# Nanobody edits against a PadR family regulator

The target was a DNA-binding PadR family transcriptional regulator from Micromonosporaceae.

Target sequence: MSGPKLRVTPDVARLLQEFLQEPTQPRYGYDLMASTGFPSGKIYPMFAKLVAAEWLVKERENIDPAAEGRPVRHFYRINPDMIAVVRQELAALSQYIAPRPATALRPGFGHA

Starting nanobody, numbered sequentially rather than by an antibody scheme: EVQLVESGGGLVQAGGSLRLSCVASGITIGGGPMAWYRQPPGNERDWVATIIGGGTDYADSVKGRFTVSRDNAKNTLYLQMNSLEPEDTATYYCWDYDNNIWGQGTLVTVSS

The predicted pose of the binder on its target:
Amino acid sequence: MSGPKLRVTPDVARLLQEFLQEPTQPRYGYDLMASTGFPSGKIYPMFAKLVAAEWLVKERENIDPAAEGRPVRHFYRINPDMIAVVRQELAALSQYIAPRPATALRPGFGHA
Amino acid sequence: EVQLVESGGGLVQAGGSLRLSCVASGITIGGGPMAWYRQPPGNERDWVATIIGGGTDYADSVKGRFTVSRDNAKNTLYLQMNSLEPEDTATYYCWDYDNNIWGQGTLVTVSS
């Protein structure tokens, strides 16, 4: 099943925020585990869902793993066509989870 | 055709051991992310263990009792399960991230 619809949980939102910091920058999965603190069992299913929804693009290293003596790695970047959608979803989630504080952050008025 | 087939499940007494196998066909498993998940009866699928390259990662509930490994020559992922507890009762699934493929599962029942 599953069309392109993606549920943005707080964990998925945190992962997407990493990509939005530098949307053109490809990221390794290992680096994203380190920066988010998510264990592999959480983050890799999130990558799979985001790639399936075409919010992320997965690219495979162009190496011969036998010659390099290591496994092929994957890079991820946010799909540039989806940046506006992603920002809109994160903004909606932020309003739901963290109500905005009062607008009087610097109350220069009202003190009479 | 790409397939993952789990085997080695069954009924075992608490404190016992089982070794699960996940044989891949249609692909050569390499050093990419592969994992074991389990679905206890009536519950959601939980992460168990991941292997990436030479590194392993485990859920807290199985750490020290379960060991994930793979044998590239046999194209097989393994899960060695020791000191089994009734709470380990579940259908165990093998997952290959690069191809986003799940096996059909093998049932493990741990009786007290």
């Amino acid at each position: 099943m599953s069309g392109p619809k993606l549920r943005v949980t707080p964990d998925v939102a945190r992962l997407l925020q990493e990509f939005l910091q530098e949307p053109t920058q490809p990221r390794y999965g290992y680096d994203l585990m380190a920066s988010t603190g998510f264990p592999s069992g959480k983050i890799y299913p999130m990558f799979a869902k985001l790639v399936a929804a075409e919010w992320l693009v997965k690219e495979r290293e162009n190496i011969d793993p036998a010659a390099e003596g290591r496994p092929v790695r994957h890079f991820y970047r946010i799909n540039p066509d989806m940046i506006a959608v992603v920002r809109q979803e994160l903004a909606a989630l932020s309003q739901y989870i963290a109500p905005r504080p009062a607008t009087a952050l610097r109350p220069g008025f009202g003190h009479a | 055709e790409v397939q993952l087939v789990e085997s080695g499940g069954g009924l075992v007494q608490a404190g016992g051991s089982l070794r699960l196998s996940c044989v891949a066909s249609g692909i050569t498993i390499g050093g990419g992310p592969m994992a074991w998940y389990r679905q206890p009866p009536g519950n959601e699928r939980d992460w168990v263990a991941t292997i990436i390259g030479g590194g392993t990662d485990y859920a807290d509930s199985v750490k020290g009792r379960f060991t994930v490994s793979r044998d590239n020559a046999k194209n097989t992922l393994y899960l060695q399960m020791n000191s089994l507890e009734p709470e380990d009762t579940a259908t165990y699934y093998c997952w290959d991230y690069d191809n986003n493929i799940w096996g059909q599962g093998t049932l493990v029942t741990v009786s007290s």

All structures and binding outcomes described here were computed, and none was measured.

## The CDR loops around target Y44 and H74

The N99D mutant was predicted to bind about as tightly as the starting nanobody, which remained the working design. Neither asparagine nor aspartate at this CDR3 position kept a lasting contact with the target, so the added charge apparently had little to act on.

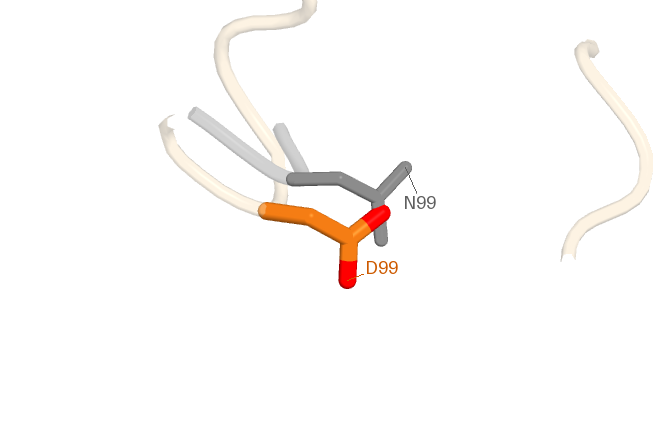
The binder's N99D edit, with the old side chain in gray and the new one in orange; target residues, blue in these close-ups, are too distant to appear here. Only one of the repeated predictions is pictured each time, with dashes for its possible hydrogen bonds; a bond that most other predictions lack is treated as absent in the text.

P33D, in CDR1, was predicted to bind more weakly. The proline had rested against target Y44, whereas the aspartate mutant could not be placed reliably on the target. A charged group is costly to shield from water, and it was probably a poor substitute for a nonpolar surface beside that aromatic ring.

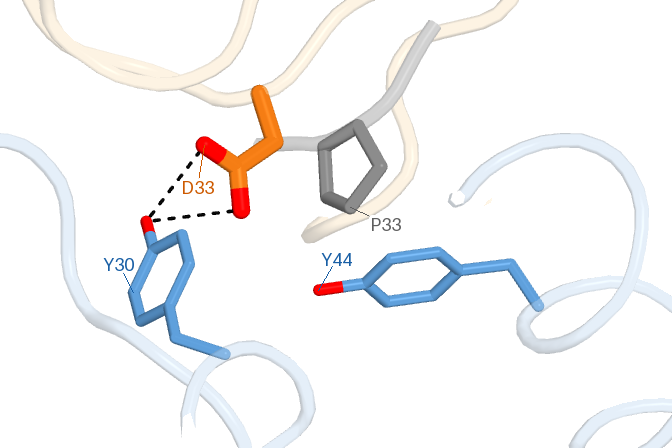
The binder's P33D edit with target Y30 and Y44.

With D98F, in CDR3, the nanobody was less likely to bind, by the model. The aspartate had hydrogen-bonded to target H74 and, through its backbone, to target K58. No dependable complex emerged for the mutant, though phenylalanine offers bulk with no hydrogen-bonding side chain and plausibly did not suit this polar site.

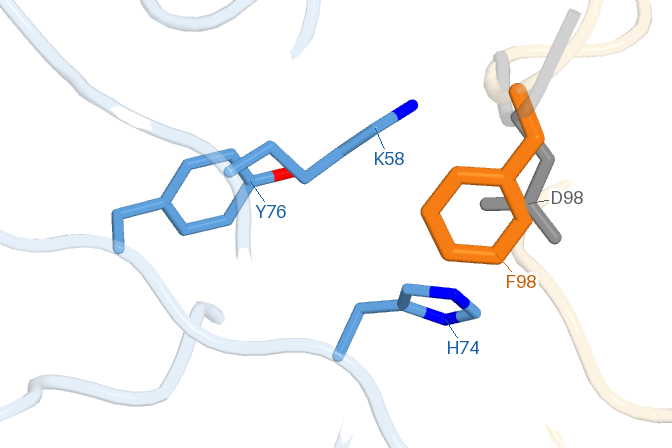
The binder's D98F edit with target K58, H74 and Y76.

G53R, in CDR2, also gave weaker predicted binding. The glycine had only grazed target P71, and the mutant's position on the target was uncertain. A long, positively charged side chain may have been unwelcome near a target loop that carries R73.

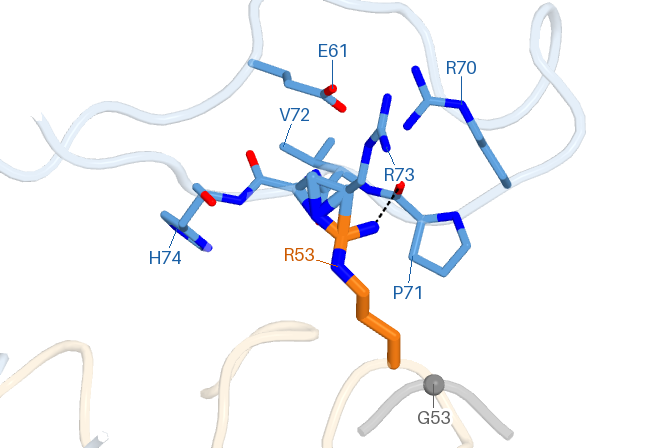
The binder's G53R edit with target E61, R70, P71, V72, R73 and H74.

## The face formed by target Y44, K58 and Y76

The P33V+N100D mutant was predicted to bind more tightly and became the working design. In CDR1, valine kept proline's contact with target Y44, consistent with a preference there for a compact nonpolar residue. In CDR3, N100 had brushed target A48, while D100 had no stable partner. These contacts did not explain the gain, and neither edit could be credited alone.

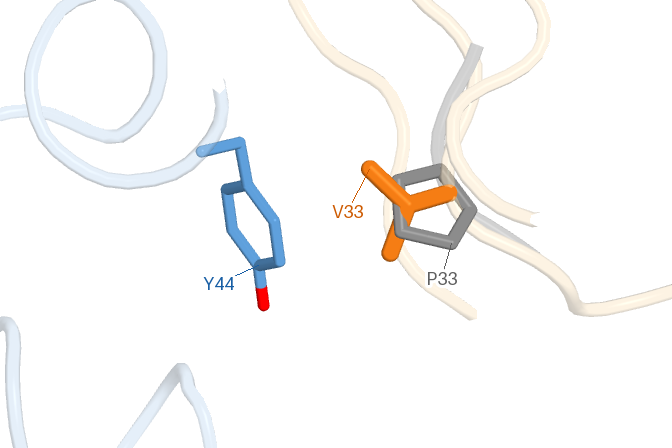
The binder's P33V edit with target Y44.

Y97W+D98Q made binding much less likely, by the model. Binder Y97 had lain against target Y44, F47, A48, K58 and Y76 and hydrogen-bonded to Y76, while binder D98 in this design leaned on target H74. The mutant had no trustworthy placement. Tryptophan may have been too large for the site, and glutamine removed a negative charge near target K58, but the two effects could not be separated.

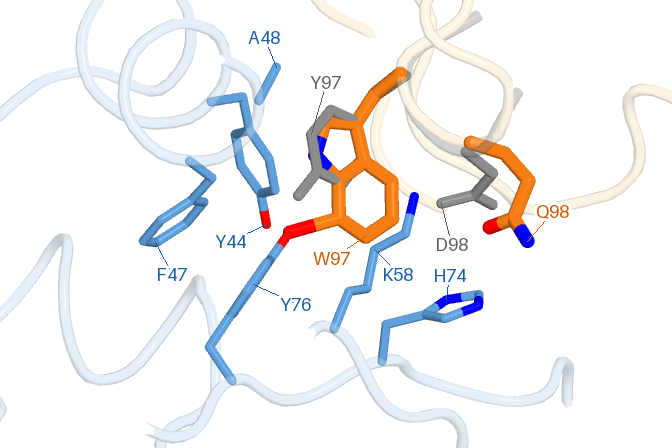
The binder's Y97W and D98Q edits with target Y44, F47, A48, K58, H74 and Y76.

For G54D+Y97Q, the model predicted much tighter binding, and both edits joined the working design. In CDR2, G54 had made no persistent contact, whereas D54 reached target P71. In CDR3, glutamine gave up much of the tyrosine's broad contact but stayed against target Y44 and hydrogen-bonded to its backbone and to target K58 and Y76. Binder D100 also gained a salt bridge to target K49.

A flexible amide that both donates and accepts hydrogen bonds may have matched these polar groups better than a ring did, although the gain belonged to the pair of edits.

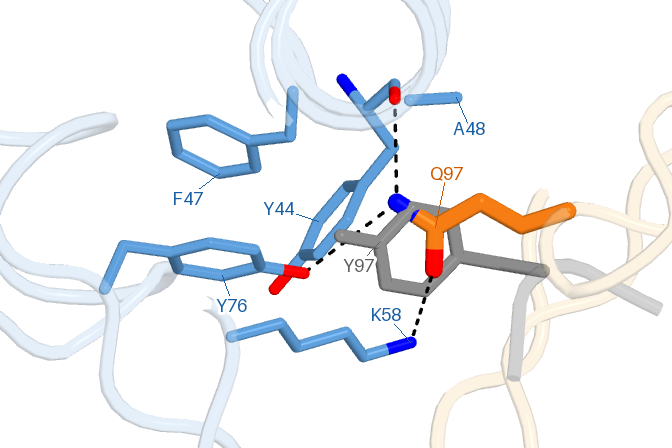
The binder's Y97Q edit with target Y44, F47, A48, K58 and Y76.

## CDR2 along target S40 and Y44

I52L+D98H was predicted to bind far more weakly than the working design. Binder I52 had sat against target Y30 and Y44, and binder D98 by now formed a salt bridge with target K58. The model found no convincing arrangement for the mutant. Leucine branches differently from isoleucine and might have fitted the tyrosines less well, while histidine could not supply the negative charge that paired with the lysine.

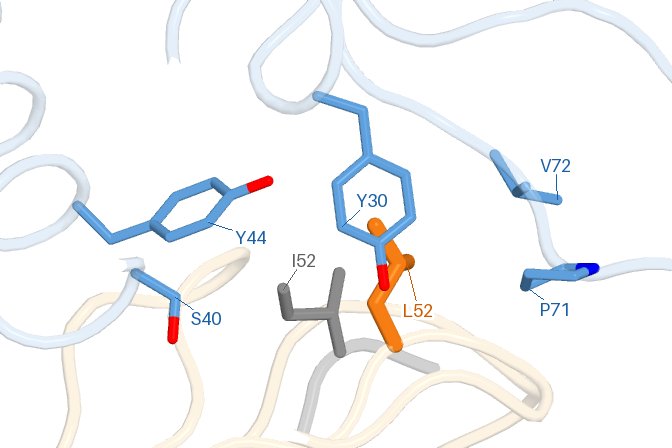
The binder's I52L edit with target Y30, S40, Y44, P71 and V72.

The V33I+D57N mutant was much less likely to bind, by the model. Binder V33 had touched target Y44, and D57, in CDR2, had hydrogen-bonded to both the side chain and the backbone of target S40. The mutant's binding geometry was unresolved. Isoleucine's extra carbon could have crowded the ring, and asparagine replaces one of aspartate's acceptor oxygens with a donor, which could have disturbed the paired bonds.

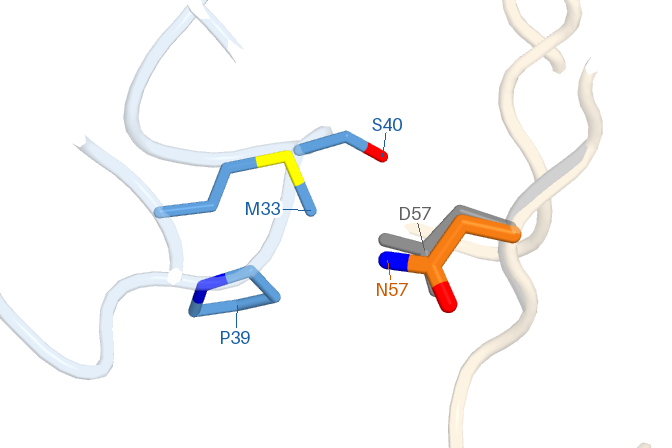
The binder's D57N edit, with the mutant laid onto the earlier design's pose, beside target M33, P39 and S40.

D57E alone was predicted to bind far more weakly. Glutamate kept the charge and both hydrogen bonds to target S40, but its close nonbonded contact shifted from S40 to target P39. So small a change in contacts did not readily account for the loss. One inference was that the site needed aspartate's short reach, and that the longer chain made the same bonds in a less favorable geometry.

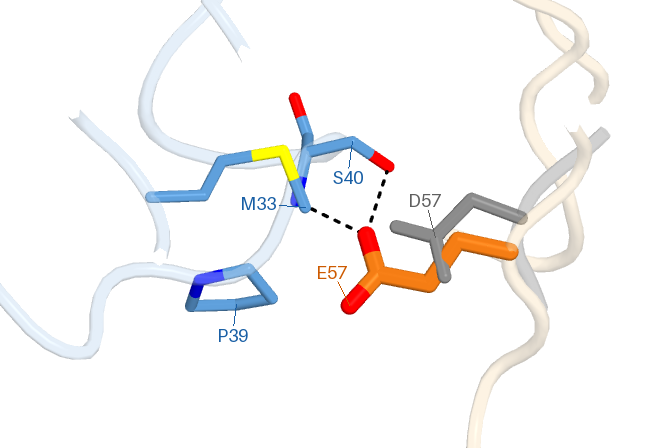
The binder's D57E edit with target M33, P39 and S40.

## The CDR2 tip and target P71 to H74

D54N+D98T led to much weaker predicted binding. Binder N54 met target P71 as the aspartate had, but T98 offered target K58 only a hydrogen bond in place of a salt bridge. The salt bridge from binder D100 to target K49 disappeared as well. Removing two negative charges probably reduced the attraction to a target surface rich in basic residues.

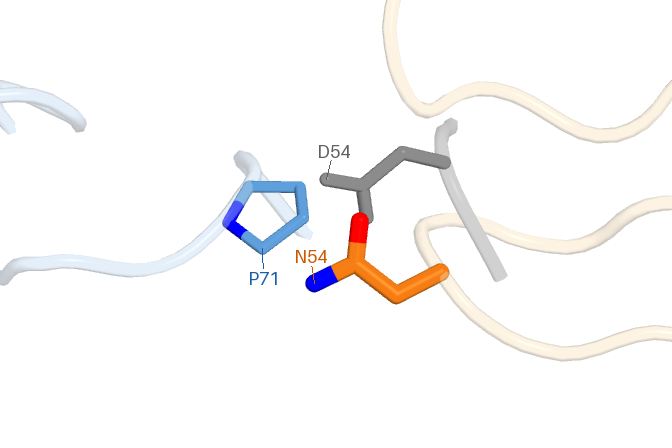
The binder's D54N edit with target P71.

By the model, G53L+G55V was far less likely to bind. The two binder glycines had only skimmed target P71 and Y30, respectively, and leucine and valine made fuller contact with them. However, binder D54 lost its contact with target P71, and binder D100 its salt bridge to target K49. The added bulk, or the loss of glycine's backbone freedom, may have shifted the loop at the expense of other interactions.

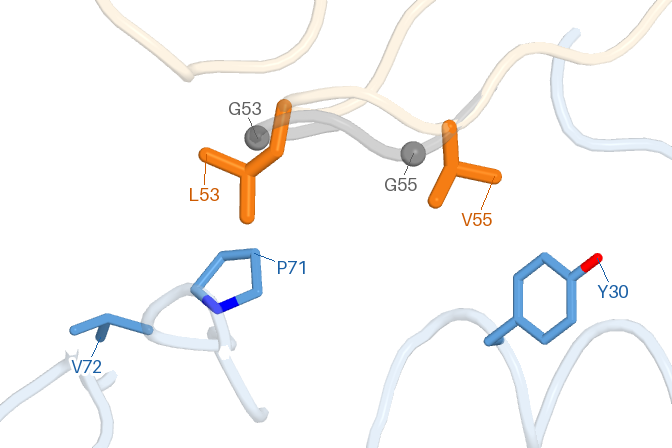
The binder's G53L and G55V edits with target Y30, P71 and V72.

The G53D mutant was predicted to bind more tightly, and the edit was carried into the working design. Where glycine had scarcely reached target P71, aspartate lay against target R73 and H74 and hydrogen-bonded to the side chain and backbone of H74. The neighboring binder D54 gained a salt bridge to target R73. Since arginine and leucine had appeared here in weaker mutants, the benefit seemed to come from a short acidic group rather than from simply filling space.

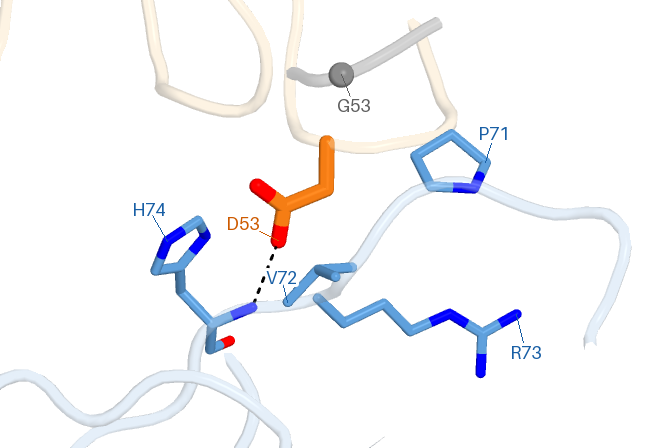
The binder's G53D edit with target P71, V72, R73 and H74.

Predicted binding was much weaker for D54L+Q97Y. Binder L54 still touched target P71 but could not form the salt bridge to R73. The restored Y97 regained its broad contact and bonded to target Y76, but lacked glutamine's hydrogen bonds to target K58 and the Y44 backbone.

Elsewhere, binder D53 lost both bonds to target H74, which binder D98 now engaged, and framework Y37 no longer pressed against target G41. The wider aromatic contact apparently did not make up for the lost polar network.

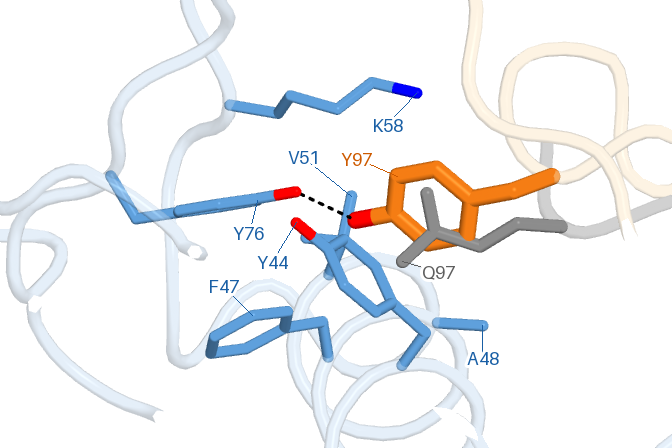
The binder's Q97Y edit with target Y44, F47, A48, V51, K58 and Y76.

V33I+D53G left the nanobody much less likely to bind, by the model. Binder I33 kept the contact with target Y44, but the return to glycine removed the bonds to target H74, and binder D54 lost its salt bridge to target R73. The drop was larger than the earlier gain from G53D, which suggested that isoleucine carried a cost of its own.

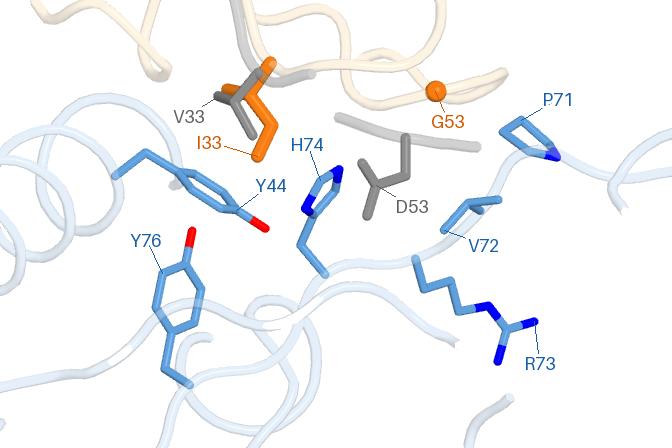
The binder's D53G and V33I edits with target Y44, P71, V72, R73, H74 and Y76.

The D53T+D54L mutant was predicted to bind more weakly. Binder T53 touched target P71 instead of bonding to H74, and L54 lay against target R73 with no charge to pair with it. Both positions still reached the target loop, so the loss probably reflected the missing hydrogen bonds and salt bridge.

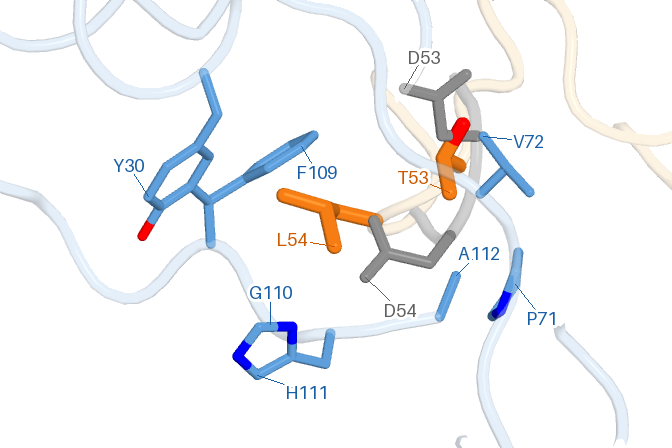
The binder's D53T and D54L edits with target Y30, P71, V72 and F109 to A112.

## The complete interface

The best design carried P33V+G53D+G54D+Y97Q+N100D. It was predicted to bind far more tightly than the starting nanobody, with a confidently modelled interface.

Final sequence: EVQLVESGGGLVQAGGSLRLSCVASGITIGGGVMAWYRQPPGNERDWVATIIDDGTDYADSVKGRFTVSRDNAKNTLYLQMNSLEPEDTATYYCWDQDNDIWGQGTLVTVSS

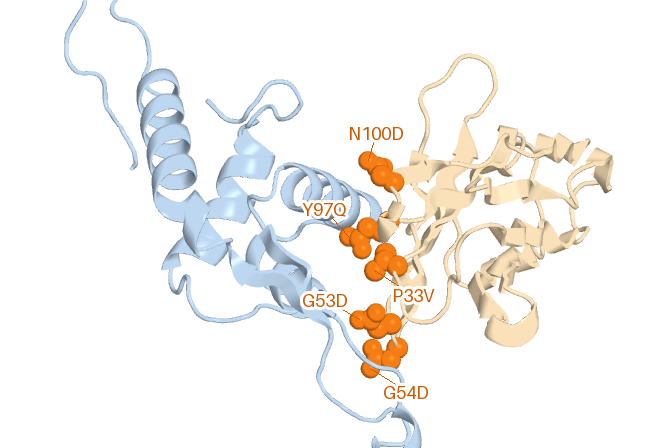
The whole final complex, with the target in pale blue, the binder in pale orange and the side chains that differ from the start as orange spheres.

The predictions favored a compact nonpolar center surrounded by short polar and acidic side chains. Binder V33, I52 and W95 gathered around target Y44, and framework Y37 and W47 covered target G41, with W47 also meeting P39. Binder T50 and D57 hydrogen-bonded to target S40. Glutamine at binder position 97 linked the target's Y44 backbone, K58 and Y76.

Around this center, the model favored aspartates facing specific target partners: D53 with H74, D54 with R73, D98 with K58 and D100 with K49. Only D53 was isolated as a gain, and a further aspartate at position 99, out of the target's reach, made no difference.

On the binder, the predictions argued against a charge at position 33, a longer acid at 57, arginine at 53 and phenylalanine at 98. On the less direct evidence of paired edits, they also disfavored isoleucine at 33, leucine at 52, aromatic rings at 97, nonpolar bulk at 53 to 55, and removing the negative charge at 54, 57 or 98.